# Antibody Fv mutations at the surface of a HIT domain-containing protein

The target is a HIT domain-containing protein, and the binder is an antibody Fv with a heavy chain (HC) and a light chain (LC).

Target sequence: MQEEKLPLWSNEKFEIFTPINPHIPPEEGLHVVVYPKTNVPSAWANPDLCAETFKVAARVAQIMEELKLAPWFNLQANGNWGLLPDNTPRFHVHIYARRKGKTWGAPVQLPLAPGTYHNEPMSEEEMKNLTKFLEARLYFPKIKV

Starting design: VH: EVQLVQSGAEVKKPGASVKVSCKASGYNIALYFLYWVRQAPGQGLEWIGEIHAALGYTNFNEKFKSRATLTVDTSTSTAYLELSSLRSEDTAVYYCARLASSGYWGQGTLVTVSS VL: DIQMTQSPSSLSASVGDRVTITCKASQNVLGALAWFQQKPGKAPKGLIYSAKYLASGVPSRFSGSGSGTDFTLTISSLQPEDFATYYCQQRNPDSSTFGQGTKVEIK

Predicted structure:
């Protein structure tokens, strides 16, 4: 099942969302997801797209840190739930902005399927600030490797 | 291709209102901040305000906050600036702009306020 | 409101000169700063976003730098098409004010 999410930013190549029911509670952190518009099933299906997508995620994390939304970040591509029946895997990168809560000292724990969490979303003020700064700061020049 | 096309020039008397339109094509107008900026003759750029329709946010320069209204009609992909209680010093070219990773500006709308 | 002050208000320069324009914010804008070029009778054109990244199609002779409250636009070798007025703009979450502009004229 597709989890509900709110748009934060997009351009010609990428979309950035925050889930309405994020995978972690607000006292533990915030949850943002980066999707390339090019649909591939996994990070290894297109390594160049993988590298670009993680660069976007890292820049978003930098902006979130500058806004003091969190002091640490877990960046990861999973997608295991896309392998279940009636699902299709789609590459995306999670940004888990970590706060000093009970689980701080460990990587984020993801025991449930997407869309089944009950955690509160990013606050209205946090979404406004992040959206505005992503528009102002998230810029990537064309790059040749 | 992203385009912002504004309504035509207006002549208004002091005390009237003006409503400038800005029609967007090539993107979803609701998903970006749309900025309104004016430029009086011989003067610099002055920020009026901005709107993000999908998230329901507006910001205004304090100078205009009591007289300016920003709206977006997503069904027509058109944004509006309404400025009330016009004065002669409101004579300017009014621009809409999308200033995300690339800057897109409307062509400008001249509003002349004279008795 | 965040006030943006540009220096100088105008300058005269020759083709080939190095031109430096500064922009000072009344408070930290966290790198959310853009530079625009405007020629008479035309809408502004974006040059620099996020303090230092060139907009698409902008020549590499333009560069931006700075952080916090102090920012600089540099034109390394002025060309005839660069005679224009330049504006900085900050984009904090609640406001998006411009500097007063810097007019670059032929000497």
């Amino acid at each position: 099942m597709q989890e509900e999410k709110l748009p934060l930013w997009s351009n010609e190549k990428f979309e950035i969302f925050t889930p309405i029911n994020p995978h972690i509670p607000p006292e533990e952190g915030l949850h943002v997801v980066v999707y390339p518009k090019t649909n591939v099933p996994s990070a290894w299906a297109n390594p160049d797209l993988c590298a670009e997508t993680f660069k976007v995620a890292a820049r978003v994390a930098q902006i979130m840190e500058e806004l003091k939304l969190a002091p640490w970040f877990n960046l990861q591509a999973n997608g295991n739930w896309g392998l279940l029946p009636d699902n299709t895997p789609r590459f995306h990168v999670h940004i888990y902005a970590r706060r000093k809560g009970k689980t701080w000292g460990a990587p984020v724990q993801l025991p449930l399927a997407p869309g089944t969490y009950h955690n509160e979303p990013m606050s209205e003020e946090e979404m406004k600030n992040l959206t505005k700064f992503l528009e102002a700061r998230l810029y990537f020049p064309k790059i040749k490797v | 291709e992203v385009q912002l096309v504004q309504s035509g020039a207006e002549v208004k008397k002091p005390g009237a209102s003006v409503k400038v339109s800005c029609k967007a094509s090539g993107y979803n107008i609701a998903l970006y901040f749309l900025y309104w900026v004016r430029q009086a003759p011989g003067q610099g750029l002055e920020w009026i305000g901005e709107i993000h329709a999908a998230l329901g946010y507006t910001n205004f320069n304090e100078k205009f906050k009591s007289r300016a209204t920003l709206t977006v009609d997503t069904s027509t992909s058109t944004a509006y600036l309404e400025l009330s209680s016009l004065r002669s010093e409101d004579t300017a070219v009014y621009y809409c702009a999308r200033l995300a990773s690339s800057g897109y500006w409307g062509q400008g709308t001249l509003v002349t306020v004279s008795s | 409101d965040i006030q943006m002050t540009q220096s100088p208000s105008s300058l005269s320069a020759s083709v080939g000169d190095r031109v430096t324009i500064t922009c000072k914010a009344s408070q930290n804008v966290l790198g959310a700063l853009a530079w625009f070029q405007q020629k008479p009778g035309k809408a502004p054109k974006g040059l620099i976003y996020s303090a230092k990244y060139l907009a698409s199609g902008v020549p590499s002779r333009f560069s931006g730098s700075g952080s916090g409250t102090d920012f600089t636009l540099t034109i390394s070798s002025l060309q005839p098409e660069d005679f224009a007025t330049y504006y900085c703009q900050q984009r904090n979450p609640d406001s998006s004010t411009f500097g007063q502009g810097t007019k670059v004229e032929i000497k």

The site centers on a helix running from Glu124 to Arg137 and the following loop at Tyr139 to Pro141, with a strand near Pro7 and a second helix alongside. Binder residues carry HC or LC, target residues have no prefix, and numbering is sequential along each chain. All structures are computed, and each mutation's effect is inferred from a predicted interface score rather than measured.

## 1. LC D94W/S96Q

The first candidate, LC D94W/S96Q, is far inferior to the starting design by the score. Originally, LC Asp94 forms a salt bridge with Lys128 and LC Ser96 hydrogen-bonds to Lys132. The candidate has no reliable predicted pose. Larger side chains may crowd these lysines, but neither mutation can be singled out.

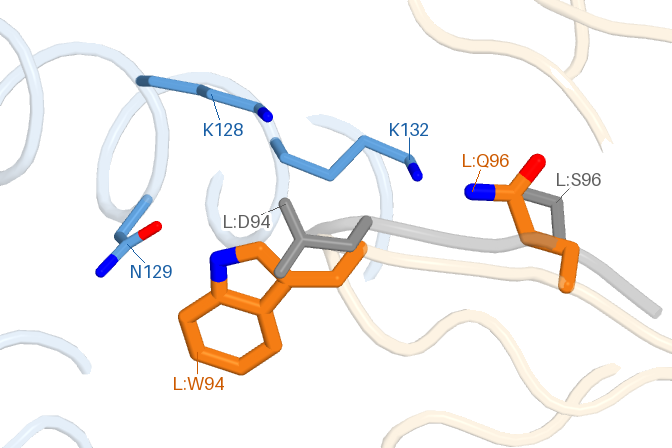
LC D94W/S96Q overlaid on the earlier pose near Lys128, Asn129 and Lys132, with old side chains gray, new ones orange and target residues blue. Only one of the repeated predictions is pictured each time, with dashes for its possible hydrogen bonds; the text goes by what most predictions agree on, which may be fewer bonds.

## 2. HC Y57R/A100M

With HC Y57R/A100M, the score falls far below that of the start. HC Tyr57 had rested against Glu124, Met127 and Lys128, and HC Ala100 against Glu135. The new complex is too uncertain to interpret. Arginine would put positive charge beside Lys128 and methionine needs more room than alanine, so either could interfere.

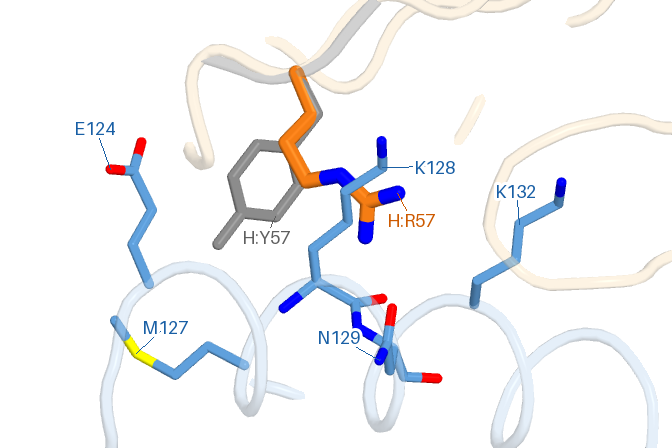
HC Y57R overlaid on the earlier pose near Glu124, Met127 and Lys128.

## 3. HC F33N/N59P

HC F33N/N59P is also far inferior by the score. In the start, HC Phe33 covers Thr131, Lys132 and Glu135, while HC Asn59 hydrogen-bonds to Lys128. No dependable pose emerges. Asparagine offers less nonpolar surface than phenylalanine, and proline cannot donate a hydrogen bond and constrains the backbone; both are plausible costs.

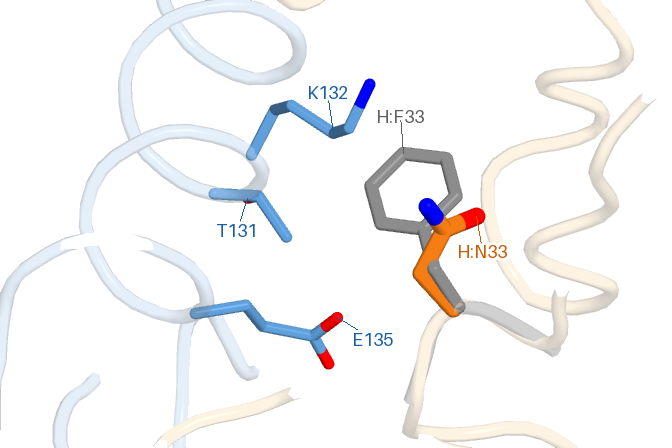
HC F33N overlaid on the earlier pose near Thr131, Lys132 and Glu135.

## 4. HC F33I

HC F33I scores about level with the start, which is retained. HC Ile33 still lies against Lys132 and Glu135, but loses the Thr131 contact and the backbone hydrogen bond to Glu135. Elsewhere, the LC Ser95 backbone gains a bond to Lys132, while HC Tyr32 and HC Tyr57 lose some contacts. A branched hydrophobic side chain appears sufficient here.

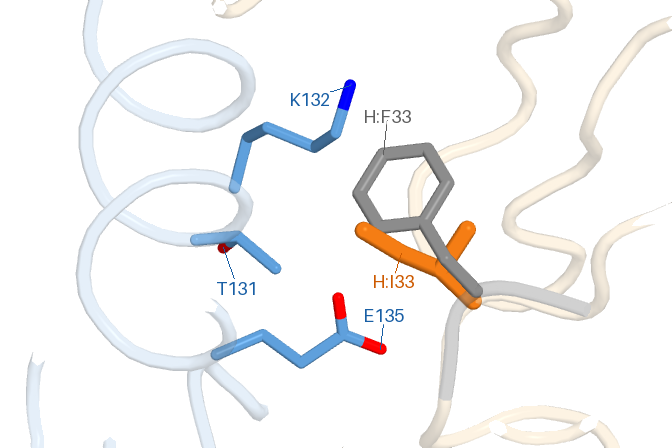
HC F33I beside Thr131, Lys132 and Glu135.

## 5. LC R91V

The score is essentially unchanged by LC R91V, and the start remains the best design so far. LC Arg91 contacts Ala136 without forming a salt bridge. Valine preserves that contact and adds Lys132, as several HC contacts shift. The position seems to supply packing, with little need for charge.

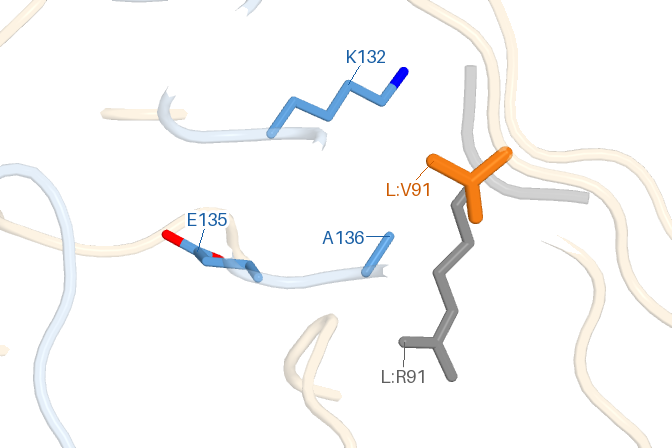
LC R91V beside Lys132, Glu135 and Ala136.

## 6. HC Y57F

HC Y57F is superior by the score and becomes the best design so far. Removing the hydroxyl eliminates hydrogen bonds to the backbone of Glu124 and Lys128, yet the ring stays against both residues and Met127. HC Tyr32 also loses a bond to Ser10, and LC Tyr53 its contact with Pro141. These losses do not explain the gain, but they suggest that the ring matters more than the hydroxyl.

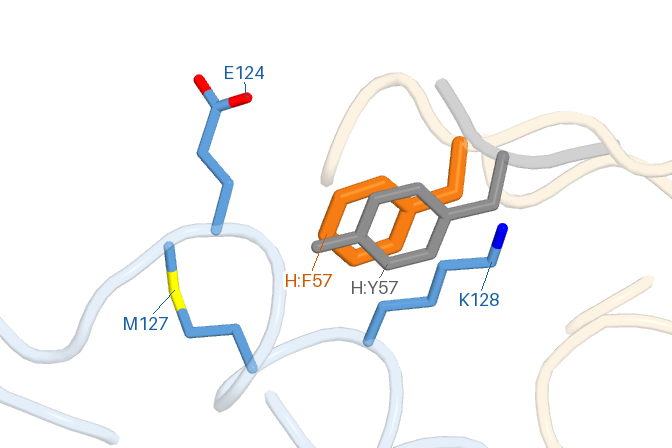
HC Y57F beside Glu124, Met127 and Lys128.

## 7. LC Y49N/S50D

Added to HC Y57F, LC Y49N/S50D gives a superior score, and both mutations are carried forward. LC Ser50 hydrogen-bonded to Arg137, whereas LC Asp50 forms salt bridges with both Arg137 and Arg59. At framework position LC 49, asparagine touches Tyr139 as tyrosine did. The HC Ser101 backbone gains a bond to Tyr139, and the LC Leu30 backbone loses one to Arg137. A carboxylate between two arginines is a plausible source of the gain, although neither mutation is tested alone.

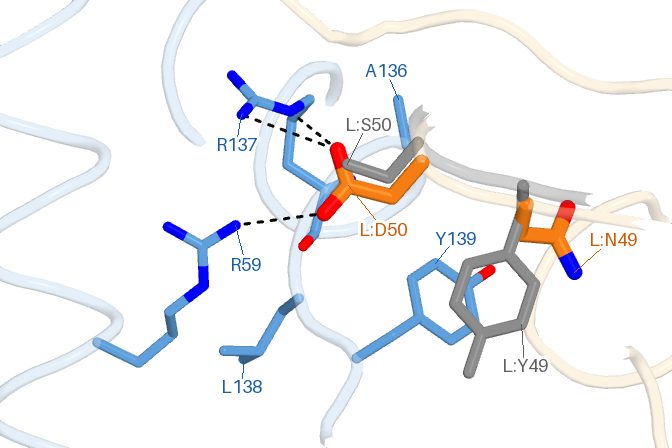
LC Y49N/S50D near Arg59, Arg137 and Tyr139.

## 8. HC L55Y with LC Y53F

Combining HC L55Y with LC Y53F yields a candidate superior to the best design so far, which it replaces. HC Leu55 touched Thr131; the longer tyrosine instead reaches Leu6 and Met127 and hydrogen-bonds to the Pro7 backbone. LC Phe53 keeps its predecessor's contacts with Tyr139, Phe140 and Pro141, a nonpolar stretch suited to a ring. Bridging the target's strand and helix may help, but the credit belongs to the pair.

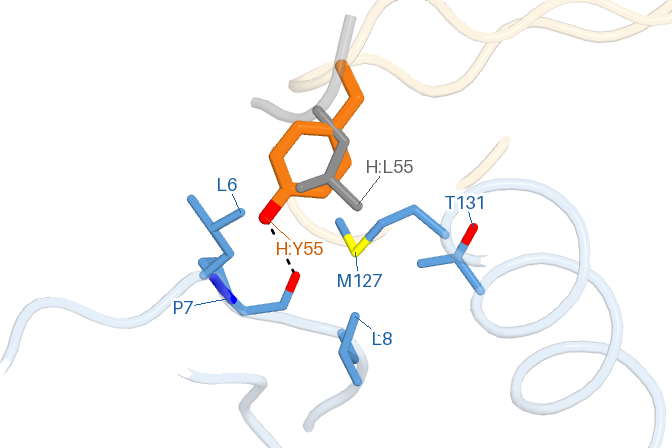
HC L55Y beside Leu6, Pro7, Met127 and Thr131.

## 9. HC F57E with LC P93N

HC F57E with LC P93N is far inferior by the score to candidate 8, the best design so far. The mutations remove the ring beside Glu124, Met127 and Lys128 and the proline against Asn129 and Phe133. The resulting pose is unreliable. Glutamate may be repelled by Glu124, and asparagine may leave CDR-L3 more flexible and less suited to Phe133.

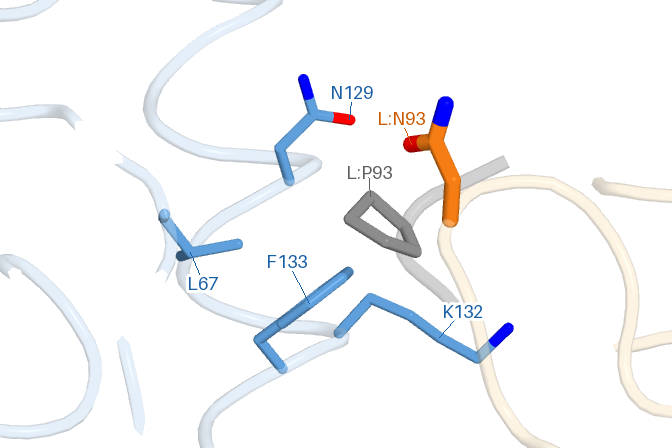
LC P93N near Leu67, Asn129, Lys132 and Phe133.

## 10. HC N59S

HC N59S makes no appreciable difference to the score and is not kept. Serine hydrogen-bonds to Lys128 just as asparagine does. The HC Thr58 backbone gains a bond to that lysine, while the LC Ser95 backbone loses one to Lys132. Either small polar side chain appears adequate.

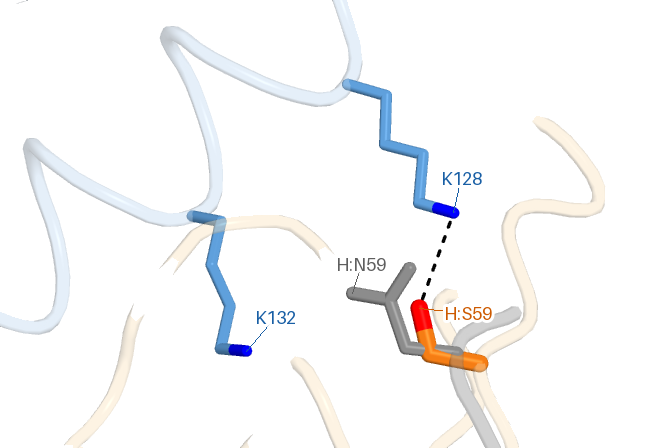
HC N59S near Lys128 and Lys132.

## 11. HC S101M

The HC S101M candidate is comparable to the best design so far, which stays in place. Methionine adds contact with Asn11 and retains the hydrogen bond to Tyr139. That bond comes from the binder's backbone, which may explain the tolerance for a different side chain.

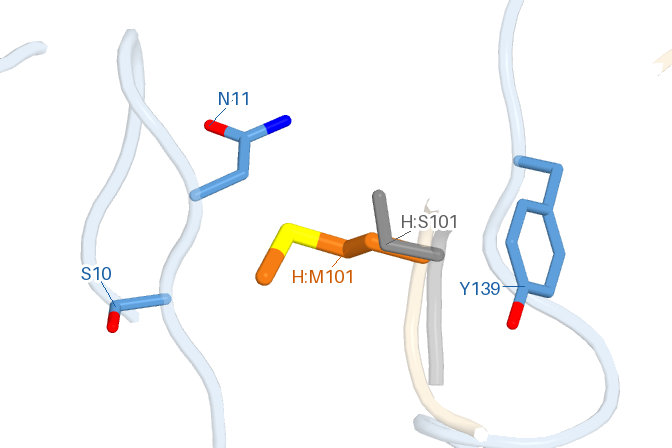
HC S101M near Ser10, Asn11 and Tyr139.

## 12. HC A100S

For HC A100S the score again holds roughly steady, and alanine is retained. HC Ala100 sits against Glu135, whereas serine only grazes Glu135 and Tyr139. The added hydroxyl finds no hydrogen-bond partner on the target, and the lighter contact seems to cost little.

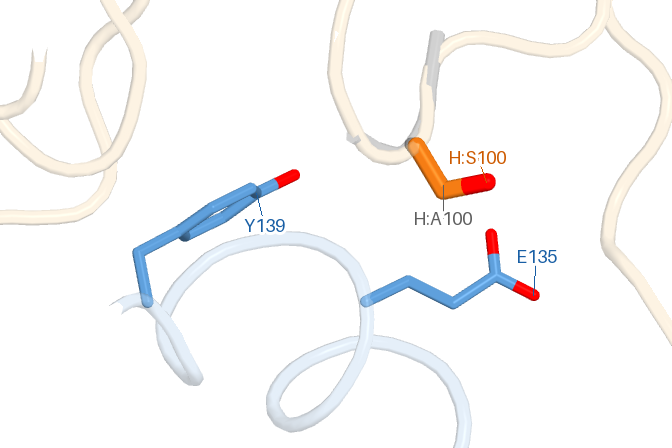
HC A100S near Glu135 and Tyr139.

## 13. LC R91L/D94K

LC R91L/D94K is on a par with the best design so far and is not adopted. LC Leu91 keeps the Ala136 contact, as valine did. The charge reversal at LC 94 trades the salt bridge with Lys128 for one with Glu125, while leaving like charges close together. The new partner, along with added contacts such as LC Pro93 against Leu67, may offset that repulsion.

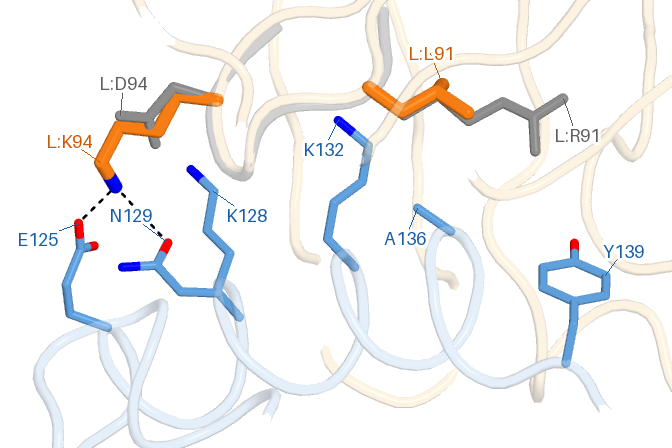
LC R91L/D94K near Glu125, Lys128, Lys132 and Ala136.

## 14. LC N49F/S96A

By the score, LC N49F/S96A is inferior to the best design so far and is set aside. LC Phe49 still contacts Tyr139, but nearby LC Phe53 loses Phe140. Alanine at LC 96 cannot keep the serine's hydrogen bond to Lys132 and scarcely reaches it. Either change could account for the decline, which occurs despite new contacts from HC Tyr32.

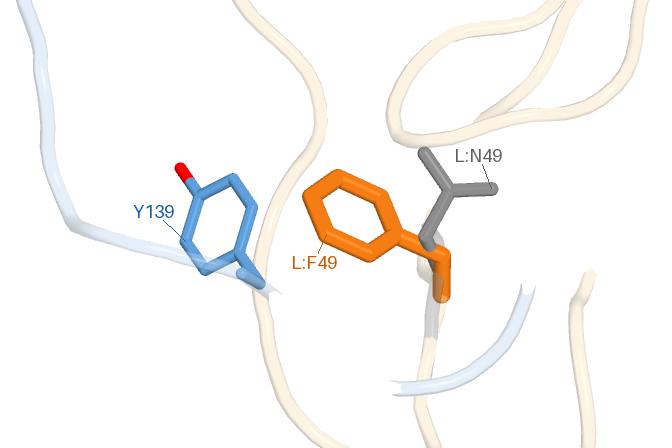
LC N49F beside Tyr139.

## 15. HC Y55V/F57D

HC Y55V/F57D proves far inferior by the score and is discarded. HC Val55 touches Lys128 and Thr131, giving up Leu6, Pro7 and Met127. HC Asp57 retains only Lys128 of the ring's former partners. That lysine also loses its hydrogen bond with HC Asn59 and its salt bridge with LC Asp94. Removing both rings appears to uncover Met127 and disturb the neighboring polar contacts.

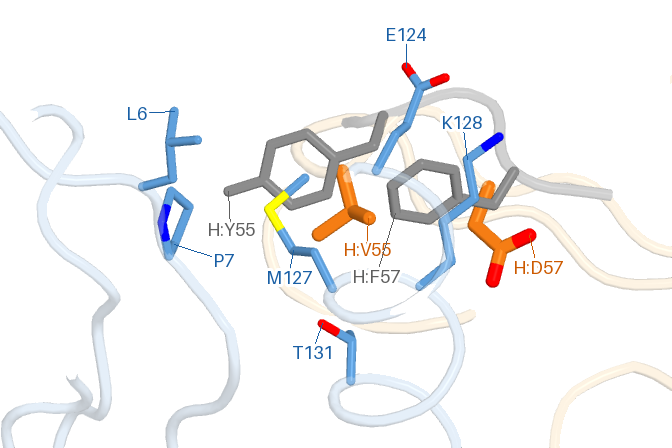
HC Y55V/F57D near Leu6, Pro7, Glu124, Met127, Lys128 and Thr131.

## Final design and target preferences

Candidate 8 is the best overall, carrying HC L55Y/Y57F and LC Y49N/S50D/Y53F. It is far superior to the start by the score, and its interface is predicted with confidence.

Final design: VH: EVQLVQSGAEVKKPGASVKVSCKASGYNIALYFLYWVRQAPGQGLEWIGEIHAAYGFTNFNEKFKSRATLTVDTSTSTAYLELSSLRSEDTAVYYCARLASSGYWGQGTLVTVSS VL: DIQMTQSPSSLSASVGDRVTITCKASQNVLGALAWFQQKPGKAPKGLINDAKFLASGVPSRFSGSGSGTDFTLTISSLQPEDFATYYCQQRNPDSSTFGQGTKVEIK

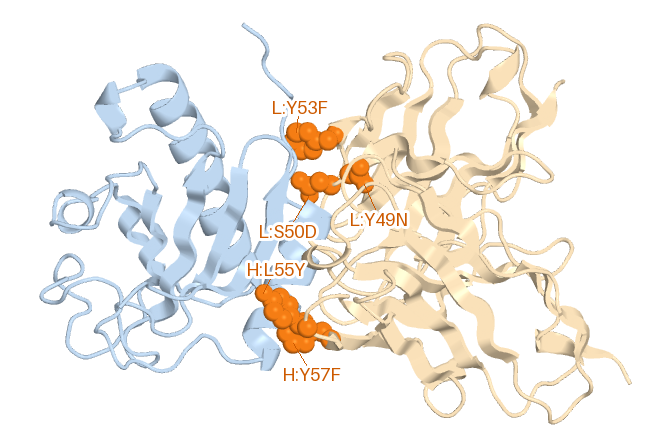
The whole final complex, with the target pale blue, the binder pale orange and side chains that differ from the start as orange spheres.

The predictions favor aromatic cover around Met127, with phenylalanine at HC 57 and tyrosine at HC 55 reaching toward Leu6 and Pro7. They also favor aspartate at LC 50 between Arg59 and Arg137, accompanied by asparagine at LC 49 and a ring at LC 53 along Tyr139 to Pro141. Of these mutations, only HC Y57F is tested alone.

On the central helix, the modelled interface pairs Lys132 with HC Glu50 and LC Ser96, and places LC Pro93 against Phe133. Phenylalanine or isoleucine serves at HC 33, and asparagine or serine at HC 59 beside Lys128. LC 91 accepts aliphatic residues, HC 100 accepts serine, HC 101 accepts methionine, and LC 94 can take lysine, at least alongside LC Leu91.

The predictions argue most consistently against charge at HC 57, as arginine, glutamate and aspartate each appear in a far inferior candidate. They also suggest avoiding replacement of LC Ser96, tryptophan at LC 94, asparagine at HC 33 or LC 93, and proline at HC 59. All of these cautions come from paired mutations, so the individual costs remain uncertain.